# Side-chain replacements in a nanobody directed at a HipA N-terminal domain

The target was a HipA N-terminal domain-containing protein from Gammaproteobacteria: MGRKVNVFMFGKLAGTIEEFNDQFAFTYSDNYKGKSVSLSLPIAQKTHLSKELHPYFTGLIPEGWLKKRFSEIQKIDERDTFGLLSANGADLLGAITVLPYVREHDSAKQVINT

The starting binder was a 126-residue nanobody (VHH): QVQLVESGGGLVQAGDSLRLSCAASGRLSSSTIMAWFRQAPGKEREFVAAIIWGGGRTYYADSVRGRFTISKDNAKNTVNLRMNSLKSEDTAIYYCAALEIRISSGYSSLEFNVYWGQGTQVTVSS

A model of the two together, with the target as the first chain:
């Protein structure tokens, strides 16, 4: 089971990015009525498959931002652009925000004293 | 460690408003994502709204944007969902969730812990 995130455009849920096998899929939500997130990701096509994370999303990760994260204890490979996007998706510049996708089975209720 | 308790659910008429509350009984970090999900009978649990605990930025499913408002109260350690213009399609069990970054050494360098509340039923009659 691959990693998956929600993609928001101006705070409105637009779709998801899912990693599975050797591919990535960006899929618009059925109820999304906004603009395409990019000219390269037209809303007329519900699902956009690519071997690597689509270049539009990769382009959201700034150079200096990656360097800061590498010096911190996140320990995410610089080449794992999906991992970097997922970890820092709430702090992106512009219209796009990326937040974790949660399934009902993810981490059943957990009580940890700290 | 976070325990979440929802309240405010009930039976209402279409067009009515309701306010759900979620009380957290543990420390919430500034990066914690507080969210509401809902699950209608026979359907998968779906995202409704989220708020970043520290910065307060908000996010919504397209189907509720403009009708629902998520907010927080730092002093009370609570997250609220004000639901206006309710429709029969909004009938569901509403769950509060807290998403926190977990440091993992085993698989990926980033994982999220998800803490769920028990849920509160919202029923919208036509």
């Amino acid at each position: 089971m691959g990693r998956k995130v929600n993609v928001f455009m101006f705070g409105k849920l637009a779709g998801t990015i899912e990693e599975f096998n050797d591919q990535f899929a960006f899929t618009y939500s059925d109820n999304y009525k906004g603009k395409s997130v990019s000219l390269s990701l037209p809303i007329a096509q519900k699902t956009h498959l690519s071997k690597e994370l689509h270049p539009y999303f990769t382009g959201l990760i700034p150079e200096g931002w990656l360097k800061k994260r590498f010096s911190e204890i996140q320990k995410i490979d610089e080449r794992d652009t999906f991992g970097l996007l997922s970890a820092n998706g709430a702090d992106l510049l512009g219209a796009i925000t990326v937040l974790p996708y949660v399934r009902e089975h993810d981490s059943a209720k957990q009580v940890i004293n700290t | 460690q976070v325990q979440l308790v929802e309240s405010g659910g009930g039976l209402v008429q279409a067009g009515d408003s309701l306010r759900l509350s979620c009380a957290a009984s543990g420390r919430l970090s500034s990066s914690t994502i507080m969210a509401w999900f809902r699950q209608a009978p026979g359907k998968e649990r779906e995202f409704v709204a989220a708020i970043i605990w520290g910065g307060g930025r908000t996010y919504y499913a397209d189907s509720v944007r403009g009708r629902f408002t998520i907010s927080k109260d730092n002093a009370k350690n609570t997250v609220n969902l004000r639901m206006n213009s309710l429709k029969s399609e909004d009938t569901a069990i509403y769950y509060c969730a807290a998403l926190e970054i977990r440091i993992s050494s085993g698989y990926s360098s980033l994982e999220f812990n998800v803490y769920w509340g028990q849920g509160t039923q919202v029923t919208v009659s036509s």

The starting site centred on target strand residues Phe8, Thr97, Leu99 and Pro100 and the following loop, which carries Val102 and Glu104. The binder's CDR2 and neighbouring framework lay against the strands. CDR1, CDR3 and other framework residues gathered around target Pro100 and Val102, and CDR3 also reached the target helix at Ser86 and Ala87.

All structures and outcomes were computed predictions, untested by experiment. Residues are numbered sequentially along each chain, not by an antibody scheme. Each variant was built on and compared with the template, the best design up to that point, and its replacements were kept only where stated.

## CDR2 and the target strands

The first variant combined Tyr59→Phe in CDR2 with Asn113→Thr in CDR3. Tyr59 had rested on target Phe8, Thr97 and Leu99, whereas Asn113 had no stable partner. Were the binder to take on both replacements, the predicted result would be an improvement in binding. Phe59 kept the old contacts and added target Gly11, binder Phe112 reached target Val102, and Thr113 remained unengaged. Removing the hydroxyl may have let the ring settle on this largely nonpolar patch, although neither replacement was tested alone. This variant became the template.

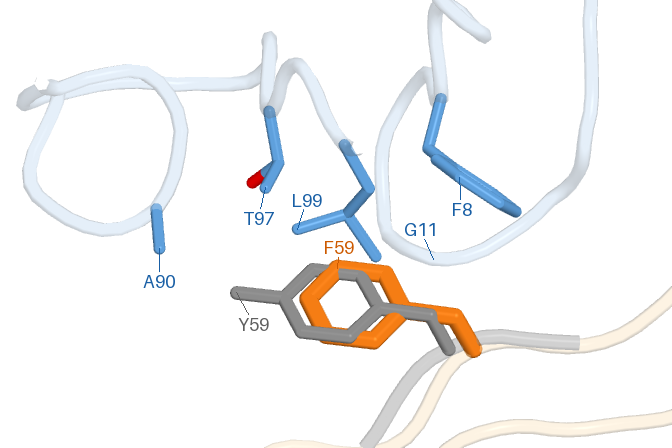
Tyr59→Phe, with the old side chain in gray, the new one in orange, and target Phe8, Gly11, Ala90, Thr97 and Leu99 in blue. Only one of the repeated predictions is pictured each time, with dashes for its possible hydrogen bonds; a bond that most other predictions lack is treated as absent in the text.

## CDR3 and the flanking loops

Ile33→Ser in CDR1 was made with Gly106→Leu and Tyr115→Asp in CDR3. Ile33 had lain against target Pro100 and Tyr115 against target Gln110, while Gly106 grazed target Lys75. In essence, the set pushed predicted binding sharply downward. The binder could no longer be placed reliably. Polar replacements at two packing positions may have cost nonpolar contact, and the loss of glycine may have restricted the loop.

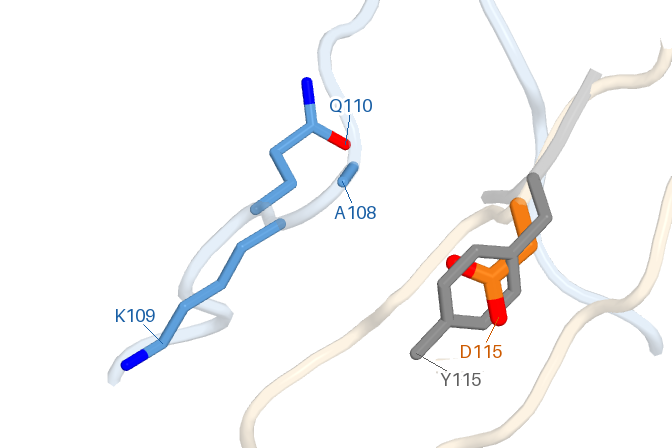
Tyr115→Asp beside target Ala108, Lys109 and Gln110.

The next variant carried Ile52→Phe in CDR2, with Gly106→His and Ser108→Arg in CDR3. Ile52 and Gly106 had only brushed target Ala90 and Lys75, respectively, but Ser108 had a hydrogen bond to target Asp80 and a backbone hydrogen bond with target Arg3. Binding after these replacements was, by prediction, greatly reduced. No dependable complex emerged. All three side chains grew, so crowding was a plausible cause.

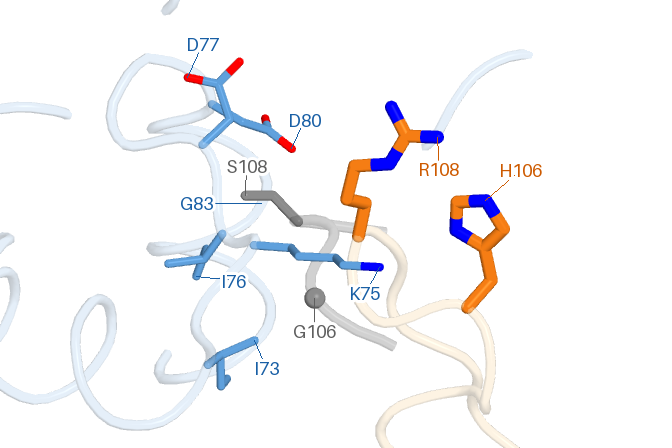
Ser108→Arg and Gly106→His, overlaid on the template's pose, near target Lys75, Ile76, Asp77 and Asp80.

## The strand surface and adjacent helix

Phe59→Ile was paired with Val114→Leu in CDR3. Phe59 had covered target Phe8, Gly11, Thr97 and Leu99, and Val114 had met target Val102 and Asp106. This variant was expected to bind far less tightly than the template. Its position on the target was uncertain. Both replacements preserved hydrophobicity, which suggested that shape mattered at one or both sites.

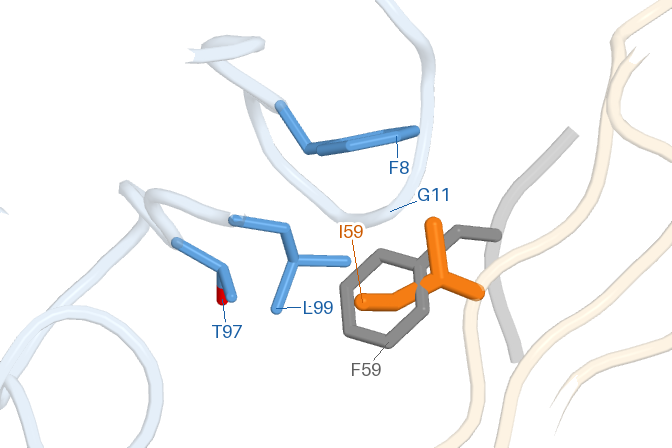
Phe59→Ile among target Phe8, Gly11, Thr97 and Leu99.

Ile33→Ala and Leu110→Phe altered the CDR1 contact with target Pro100 and the CDR3 contact with target Ser86 and Ala87. Were the binder to adopt the pair, the modelled result would be a large loss of binding. Ala33 only skimmed target Leu99, while Phe110 lay against target Arg3, Gly83 and Ser86. Binder Asp62, Ile103 and Phe112 lost their packing against target Lys12, Ala87 and Val102, respectively. Alanine was probably too short to cover the proline ring, though this pair alone could not establish the cause.

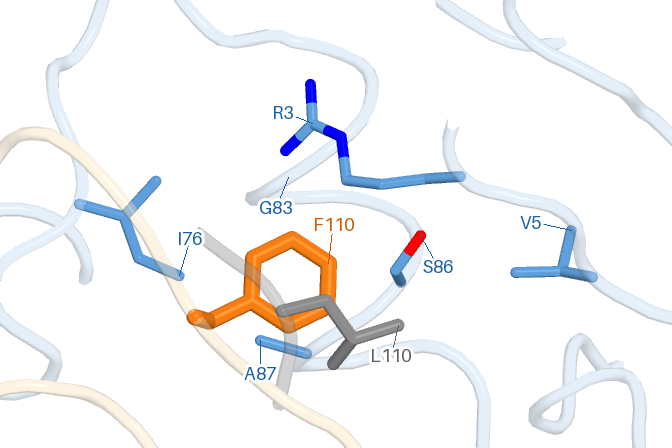
Leu110→Phe near target Arg3, Gly83, Ser86 and Ala87.

Three CDR3 replacements followed: Leu99→Asp, Gly106→Ser and Leu110→Trp. Binder Leu99 had covered target Pro100 and Val102, Gly106 had grazed target Lys75, and Leu110 had rested on the helix. Overall, they drove predicted binding steeply down. No well-defined arrangement was obtained. A carboxylate is costly to bury against proline and valine, and tryptophan may also have been too bulky for the helix surface.

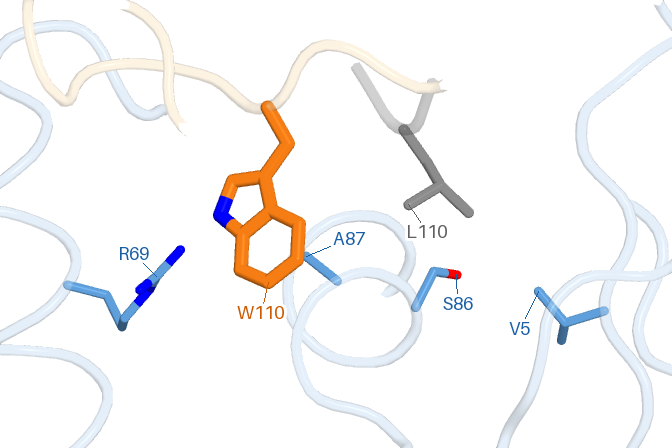
Leu110→Trp, overlaid on the template's pose, with target Val5, Arg69, Ser86 and Ala87.

Phe59→Pro and Leu110→Asp changed the ring on the target's Phe8 patch and the leucine against its Ser86 and Ala87. Computed binding after the two replacements was much reduced. The binder found no reliable placement. Proline may have distorted the backbone as well as removing the aromatic face, while aspartate put a charge where a nonpolar side chain had sat.

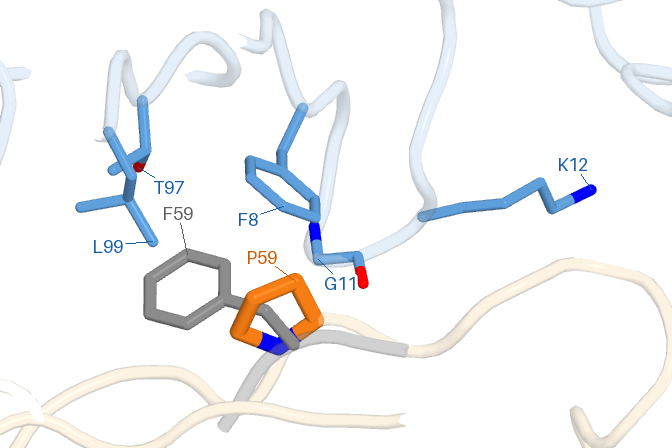
Phe59→Pro, overlaid on the template's pose, with target Phe8, Gly11, Lys12, Thr97 and Leu99.

## Around target Pro100 and Ala87

Ile33→Leu was combined with Ile103→Leu and Ser109→Arg in CDR3. The isoleucines had contacted target Pro100 and Ala87, respectively, and Ser109 had just reached target Arg3. The variant was predicted to bind much less tightly than the template. Its docking was unresolved. Charge repulsion near target Arg3 or a need for isoleucine's β-branched shape could each have contributed.

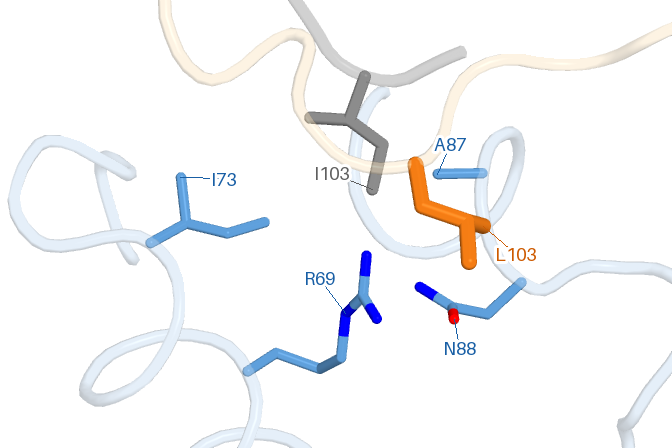
Ile103→Leu, overlaid on the template's pose, with target Arg69, Ile73, Ala87 and Asn88.

Another variant carried Ile52→His, Leu99→Val and Thr113→Ile. Ile52 had made marginal contact with target Ala90, binder Leu99 had spanned target Pro100 and Val102, and Thr113 had no persistent partner. With all three adopted, the predicted result was a large loss of binding. His52 met target Ala90 and hydrogen-bonded to target Asp91, but Val99 reached only Pro100. The binder shifted, moving its Arg57 hydrogen bond from the backbone of target Ala90 to that of Leu92 and breaking its Asp62 salt bridge with target Lys12. The new contacts apparently did not offset those lost.

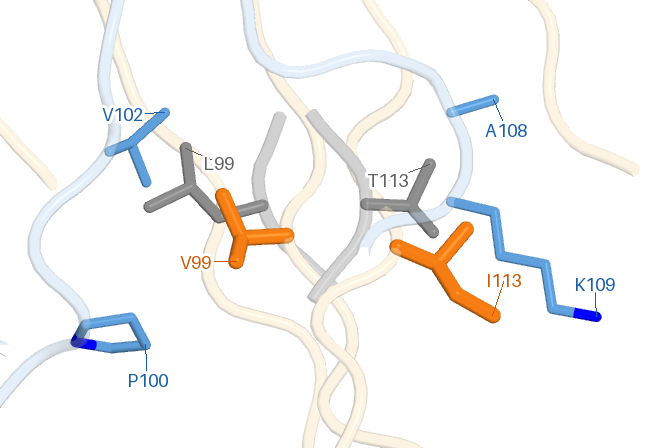
Leu99→Val and Thr113→Ile with target Pro100, Val102, Ala108 and Lys109.

## The target's Phe8 patch and Lys75 edge

Phe59→Leu and Gly106→Ser replaced the ring over target Phe8, Gly11, Thr97 and Leu99 and the glycine near target Lys75. In short, the pair moved predicted binding downward. Both new residues kept the same partners, but binder Arg57 and Asp62 lost their hydrogen bonds to the backbone of target Ala90 and Lys33. Leucine may have supported the surrounding interface less well than a flat ring, although an effect of the serine could not be excluded.

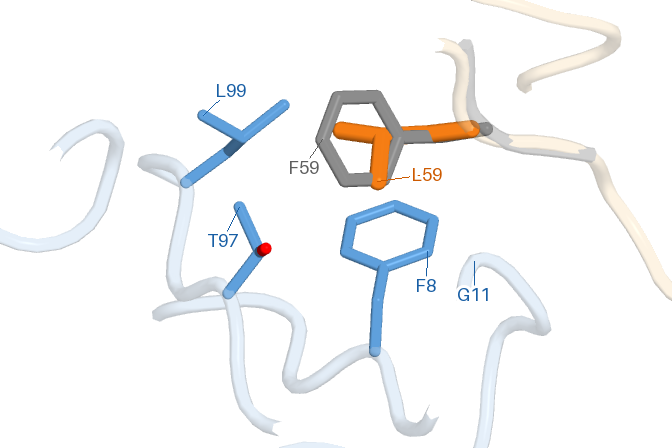
Phe59→Leu with target Phe8, Gly11, Thr97 and Leu99.

Phe59→Tyr, a return to the starting residue on that patch, came with Ile103→Leu and Gly106→Ser. Ile103 had leaned on target Ala87, and Gly106 had brushed target Lys75. Modelled binding after these replacements was greatly reduced. The binder shifted, Tyr59 lacked the contact with target Gly11, and neither Leu103 nor Ser106 held a partner. Binder Arg57 also lost its bond to target Ala90. Looser packing on both strands and helix was a possible explanation.

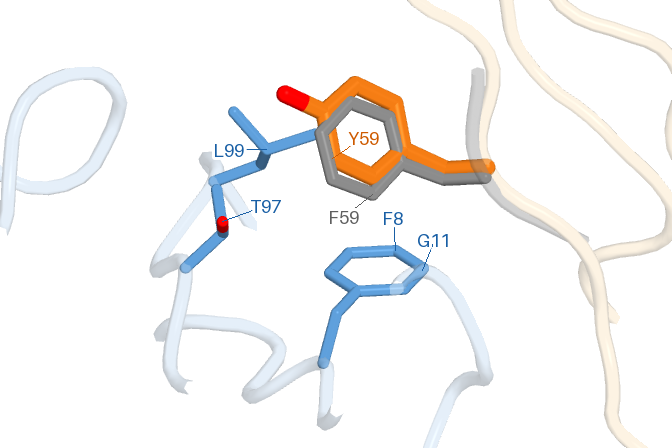
Phe59→Tyr with target Phe8, Gly11, Thr97 and Leu99.

## The middle of CDR3 and the polar contacts

Ser109→Thr was paired with Phe112→Leu. Ser109 had lightly touched target Arg3, while Phe112 lay across target Pro100, Val102 and Asp106. The variant was expected to bind far more weakly than the template. In a shifted complex, Thr109 had no lasting contact and Leu112 retained only Pro100. Binder Leu99 and Ile103 came away from target Pro100 and Ala87, suggesting a wider disturbance of CDR3 that could not be assigned to either replacement.

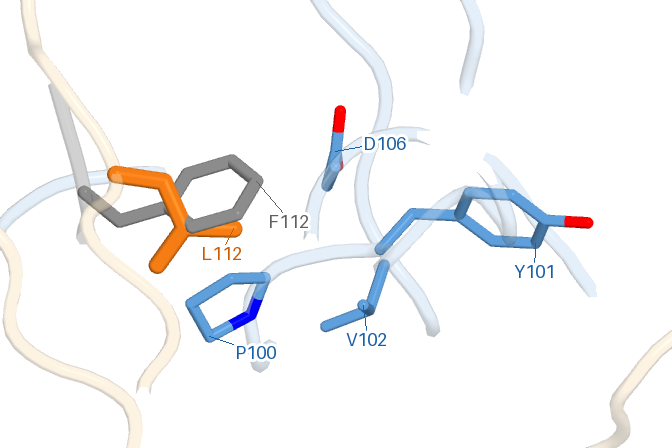
Phe112→Leu beside target Pro100, Tyr101, Val102 and Asp106.

Phe59→Asp, Ser108→Gln and Leu110→Tyr altered, in turn, the contacts with the target's Phe8 patch, its Arg3 and Asp80, and its Ser86 and Ala87. Were the binder to carry all three, the computed result would be a severe loss of binding. No trustworthy binding geometry was found. Placing a charge on the nonpolar strand surface was one likely contributor, and the larger CDR3 side chains may have added crowding.

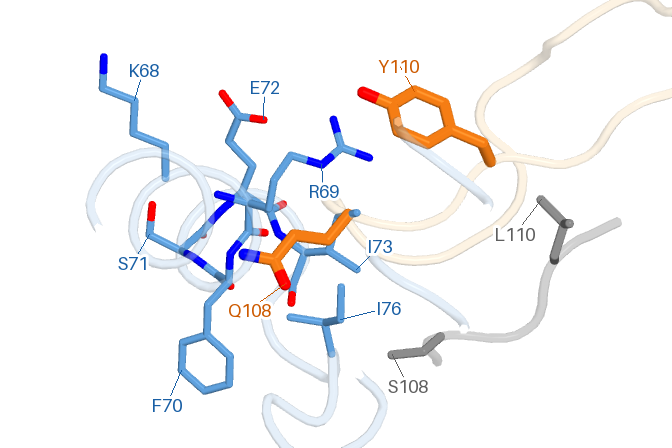
Leu110→Tyr and Ser108→Gln, overlaid on the template's pose, near target Lys68 to Ile73 and Ile76.

Arg57→Asn in CDR2 was made with Ser108→Asn and Tyr115→Ser. Arg57 had hydrogen-bonded to the backbone of target Ala90, Ser108 had bonded with target Arg3 and Asp80, and Tyr115 had rested on target Gln110. Together, they pushed predicted binding downward. Asn57 and Ser115 had no stable partners, and Asn108 bonded instead to the backbone of target Asp77. Asn57 probably lacked arginine's reach, and the substitute bond seemed insufficient compensation.

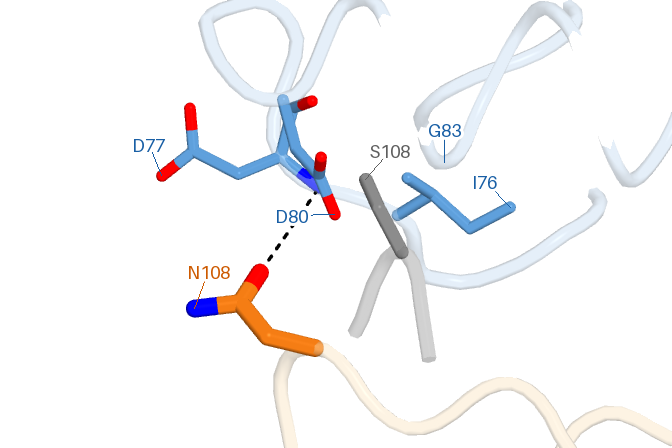
Ser108→Asn near target Ile76, Asp77, Asp80 and Gly83.

Leu110→Phe appeared again, now with Tyr115→Leu. Leu110 had contacted target Ser86 and Ala87, and Tyr115 target Gln110. Predicted binding after this pair was essentially unchanged, and the template was retained. Phe110 kept both helix contacts and added target Pro100, while Leu115 was unengaged and binder Ile103 left target Ala87. Phenylalanine thus seemed tolerable at position 110, pointing to Ile33→Ala as the likelier cause of the earlier loss. The contact with target Gln110 appeared dispensable.

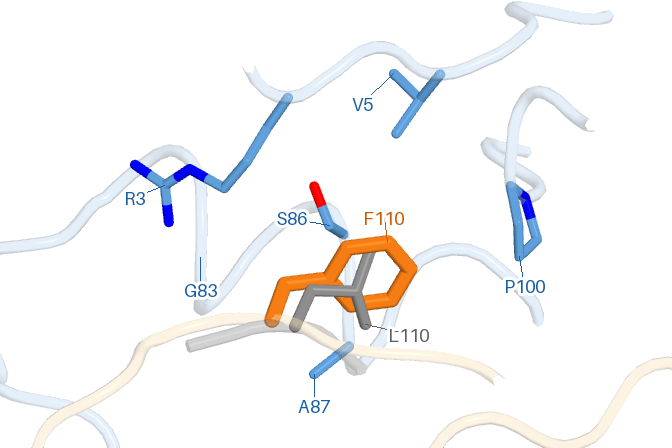
Leu110→Phe with target Gly83, Ser86, Ala87 and Pro100.

Arg57→Val and Ser108→Asn again changed the residues bonded to target Ala90 and to target Arg3 and Asp80. This variant was predicted to bind far less tightly than the template. Val57 only grazed target Gly11 and Thr97, as Asn108 did target Arg3. The binder moved and, despite some new contacts, its framework Phe37 left target Val102 while Gln39 and Arg45 left target Glu104. The original hydrogen bonds may have helped to orient the whole domain.

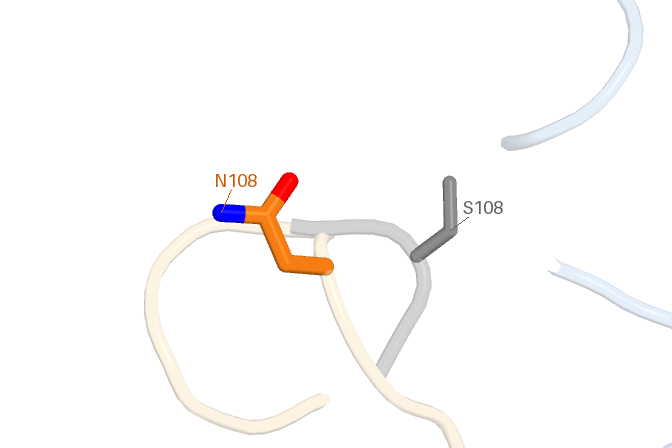
Ser108→Asn, with the template overlaid on the variant's pose and no target residue near enough to be drawn.

## CDR3 along the target's Val102 loop

Leu99→Ile, Tyr107→His and Phe112→Asn were introduced together. Binder Leu99 and Phe112 had both covered target Pro100 and Val102, Phe112 had also met target Asp106, and Tyr107 had skimmed target Lys75. With these replacements, the predicted result was an improvement in binding. Ile99 and His107 kept their predecessors' contacts, whereas Asn112 touched only Pro100. The contacts did not explain the gain, although β-branched isoleucine might have steadied the base of CDR3. All three replacements entered the template.

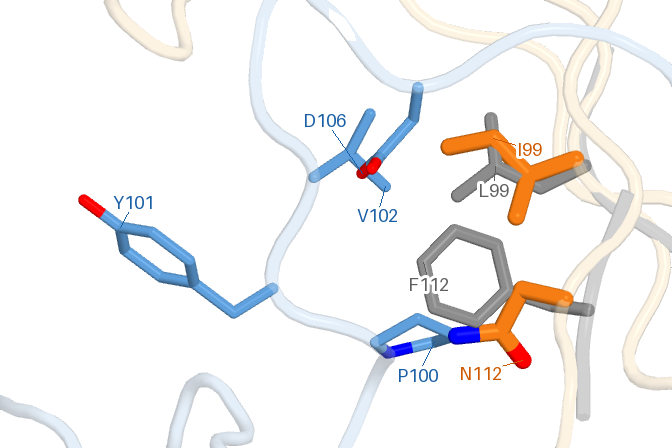
Phe112→Asn and Leu99→Ile with target Pro100, Tyr101, Val102 and Asp106.

Ser104→Lys and Val114→Tyr were made on this new template. Ser104 had brushed target Lys75, while Val114 had lain against target Val102 and Asp106 and shared a backbone hydrogen bond with target Ala108. In essence, the pair sent predicted binding sharply downward. Lys104 remained marginal, and Tyr114 kept the packing but lost the backbone bond. Binder Arg45, Ile99 and Thr113 left target Glu104, Val102 and Ala108, respectively, although binder Glu44 reached Glu104. The larger ring may have displaced the target loop, and Lys104 may have been repelled by target Lys75.

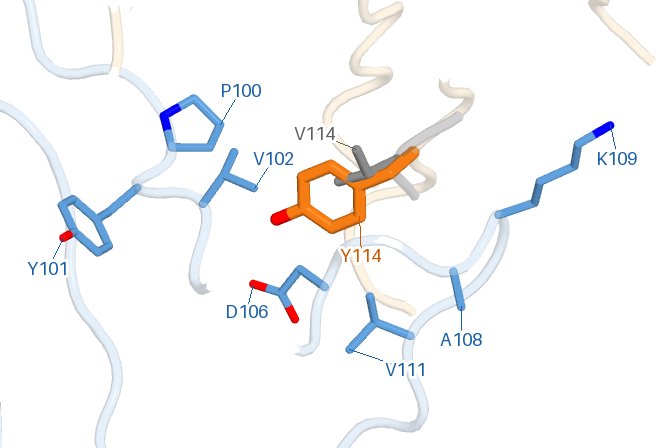
Val114→Tyr among target Pro100, Val102, Asp106, Ala108 and Lys109.

## The complete interface

The best design carried Tyr59→Phe, Leu99→Ile, Tyr107→His, Phe112→Asn and Asn113→Thr. Its interface was modelled with confidence, and its predicted binding was far better than that of the starting nanobody.

Its sequence was: QVQLVESGGGLVQAGDSLRLSCAASGRLSSSTIMAWFRQAPGKEREFVAAIIWGGGRTFYADSVRGRFTISKDNAKNTVNLRMNSLKSEDTAIYYCAAIEIRISSGHSSLENTVYWGQGTQVTVSS

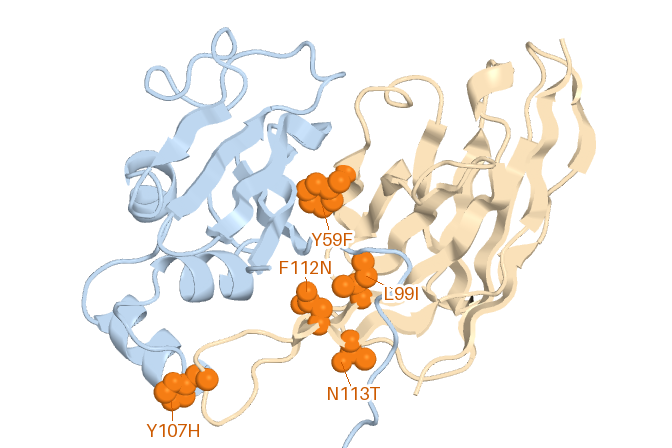
The final complex, with the target in pale blue, the binder in pale orange and the side chains that differ from the start as orange spheres.

Because every variant changed several residues, preferences at single positions remained inferences. The predictions favored closely fitted nonpolar side chains on three target surfaces. These were binder Phe59 on the Phe8 patch, binder Ile33, Ile99 and Val114 around Pro100 and Val102, and binder Ile103 with leucine or phenylalanine at 110 on the helix at Ala87. Binder position 112 did not require an aromatic ring.

Around this core, the predictions favored a long hydrogen-bond donor, binder Arg57, reaching target Ala90 and Thr97, and a small serine at binder position 108. The best design also preserved framework bonds from Gln39 to target Glu104, from Asp62 to target Lys12 and Lys33, and from the Tyr60 backbone to target Gly11 and Leu13. The changes to avoid, judged by the variants that contained them, were aspartate at binder positions 59, 99 or 110, loss of the ring at 59, shorter side chains at 33 or 57, and added bulk at 106, 108 or 114.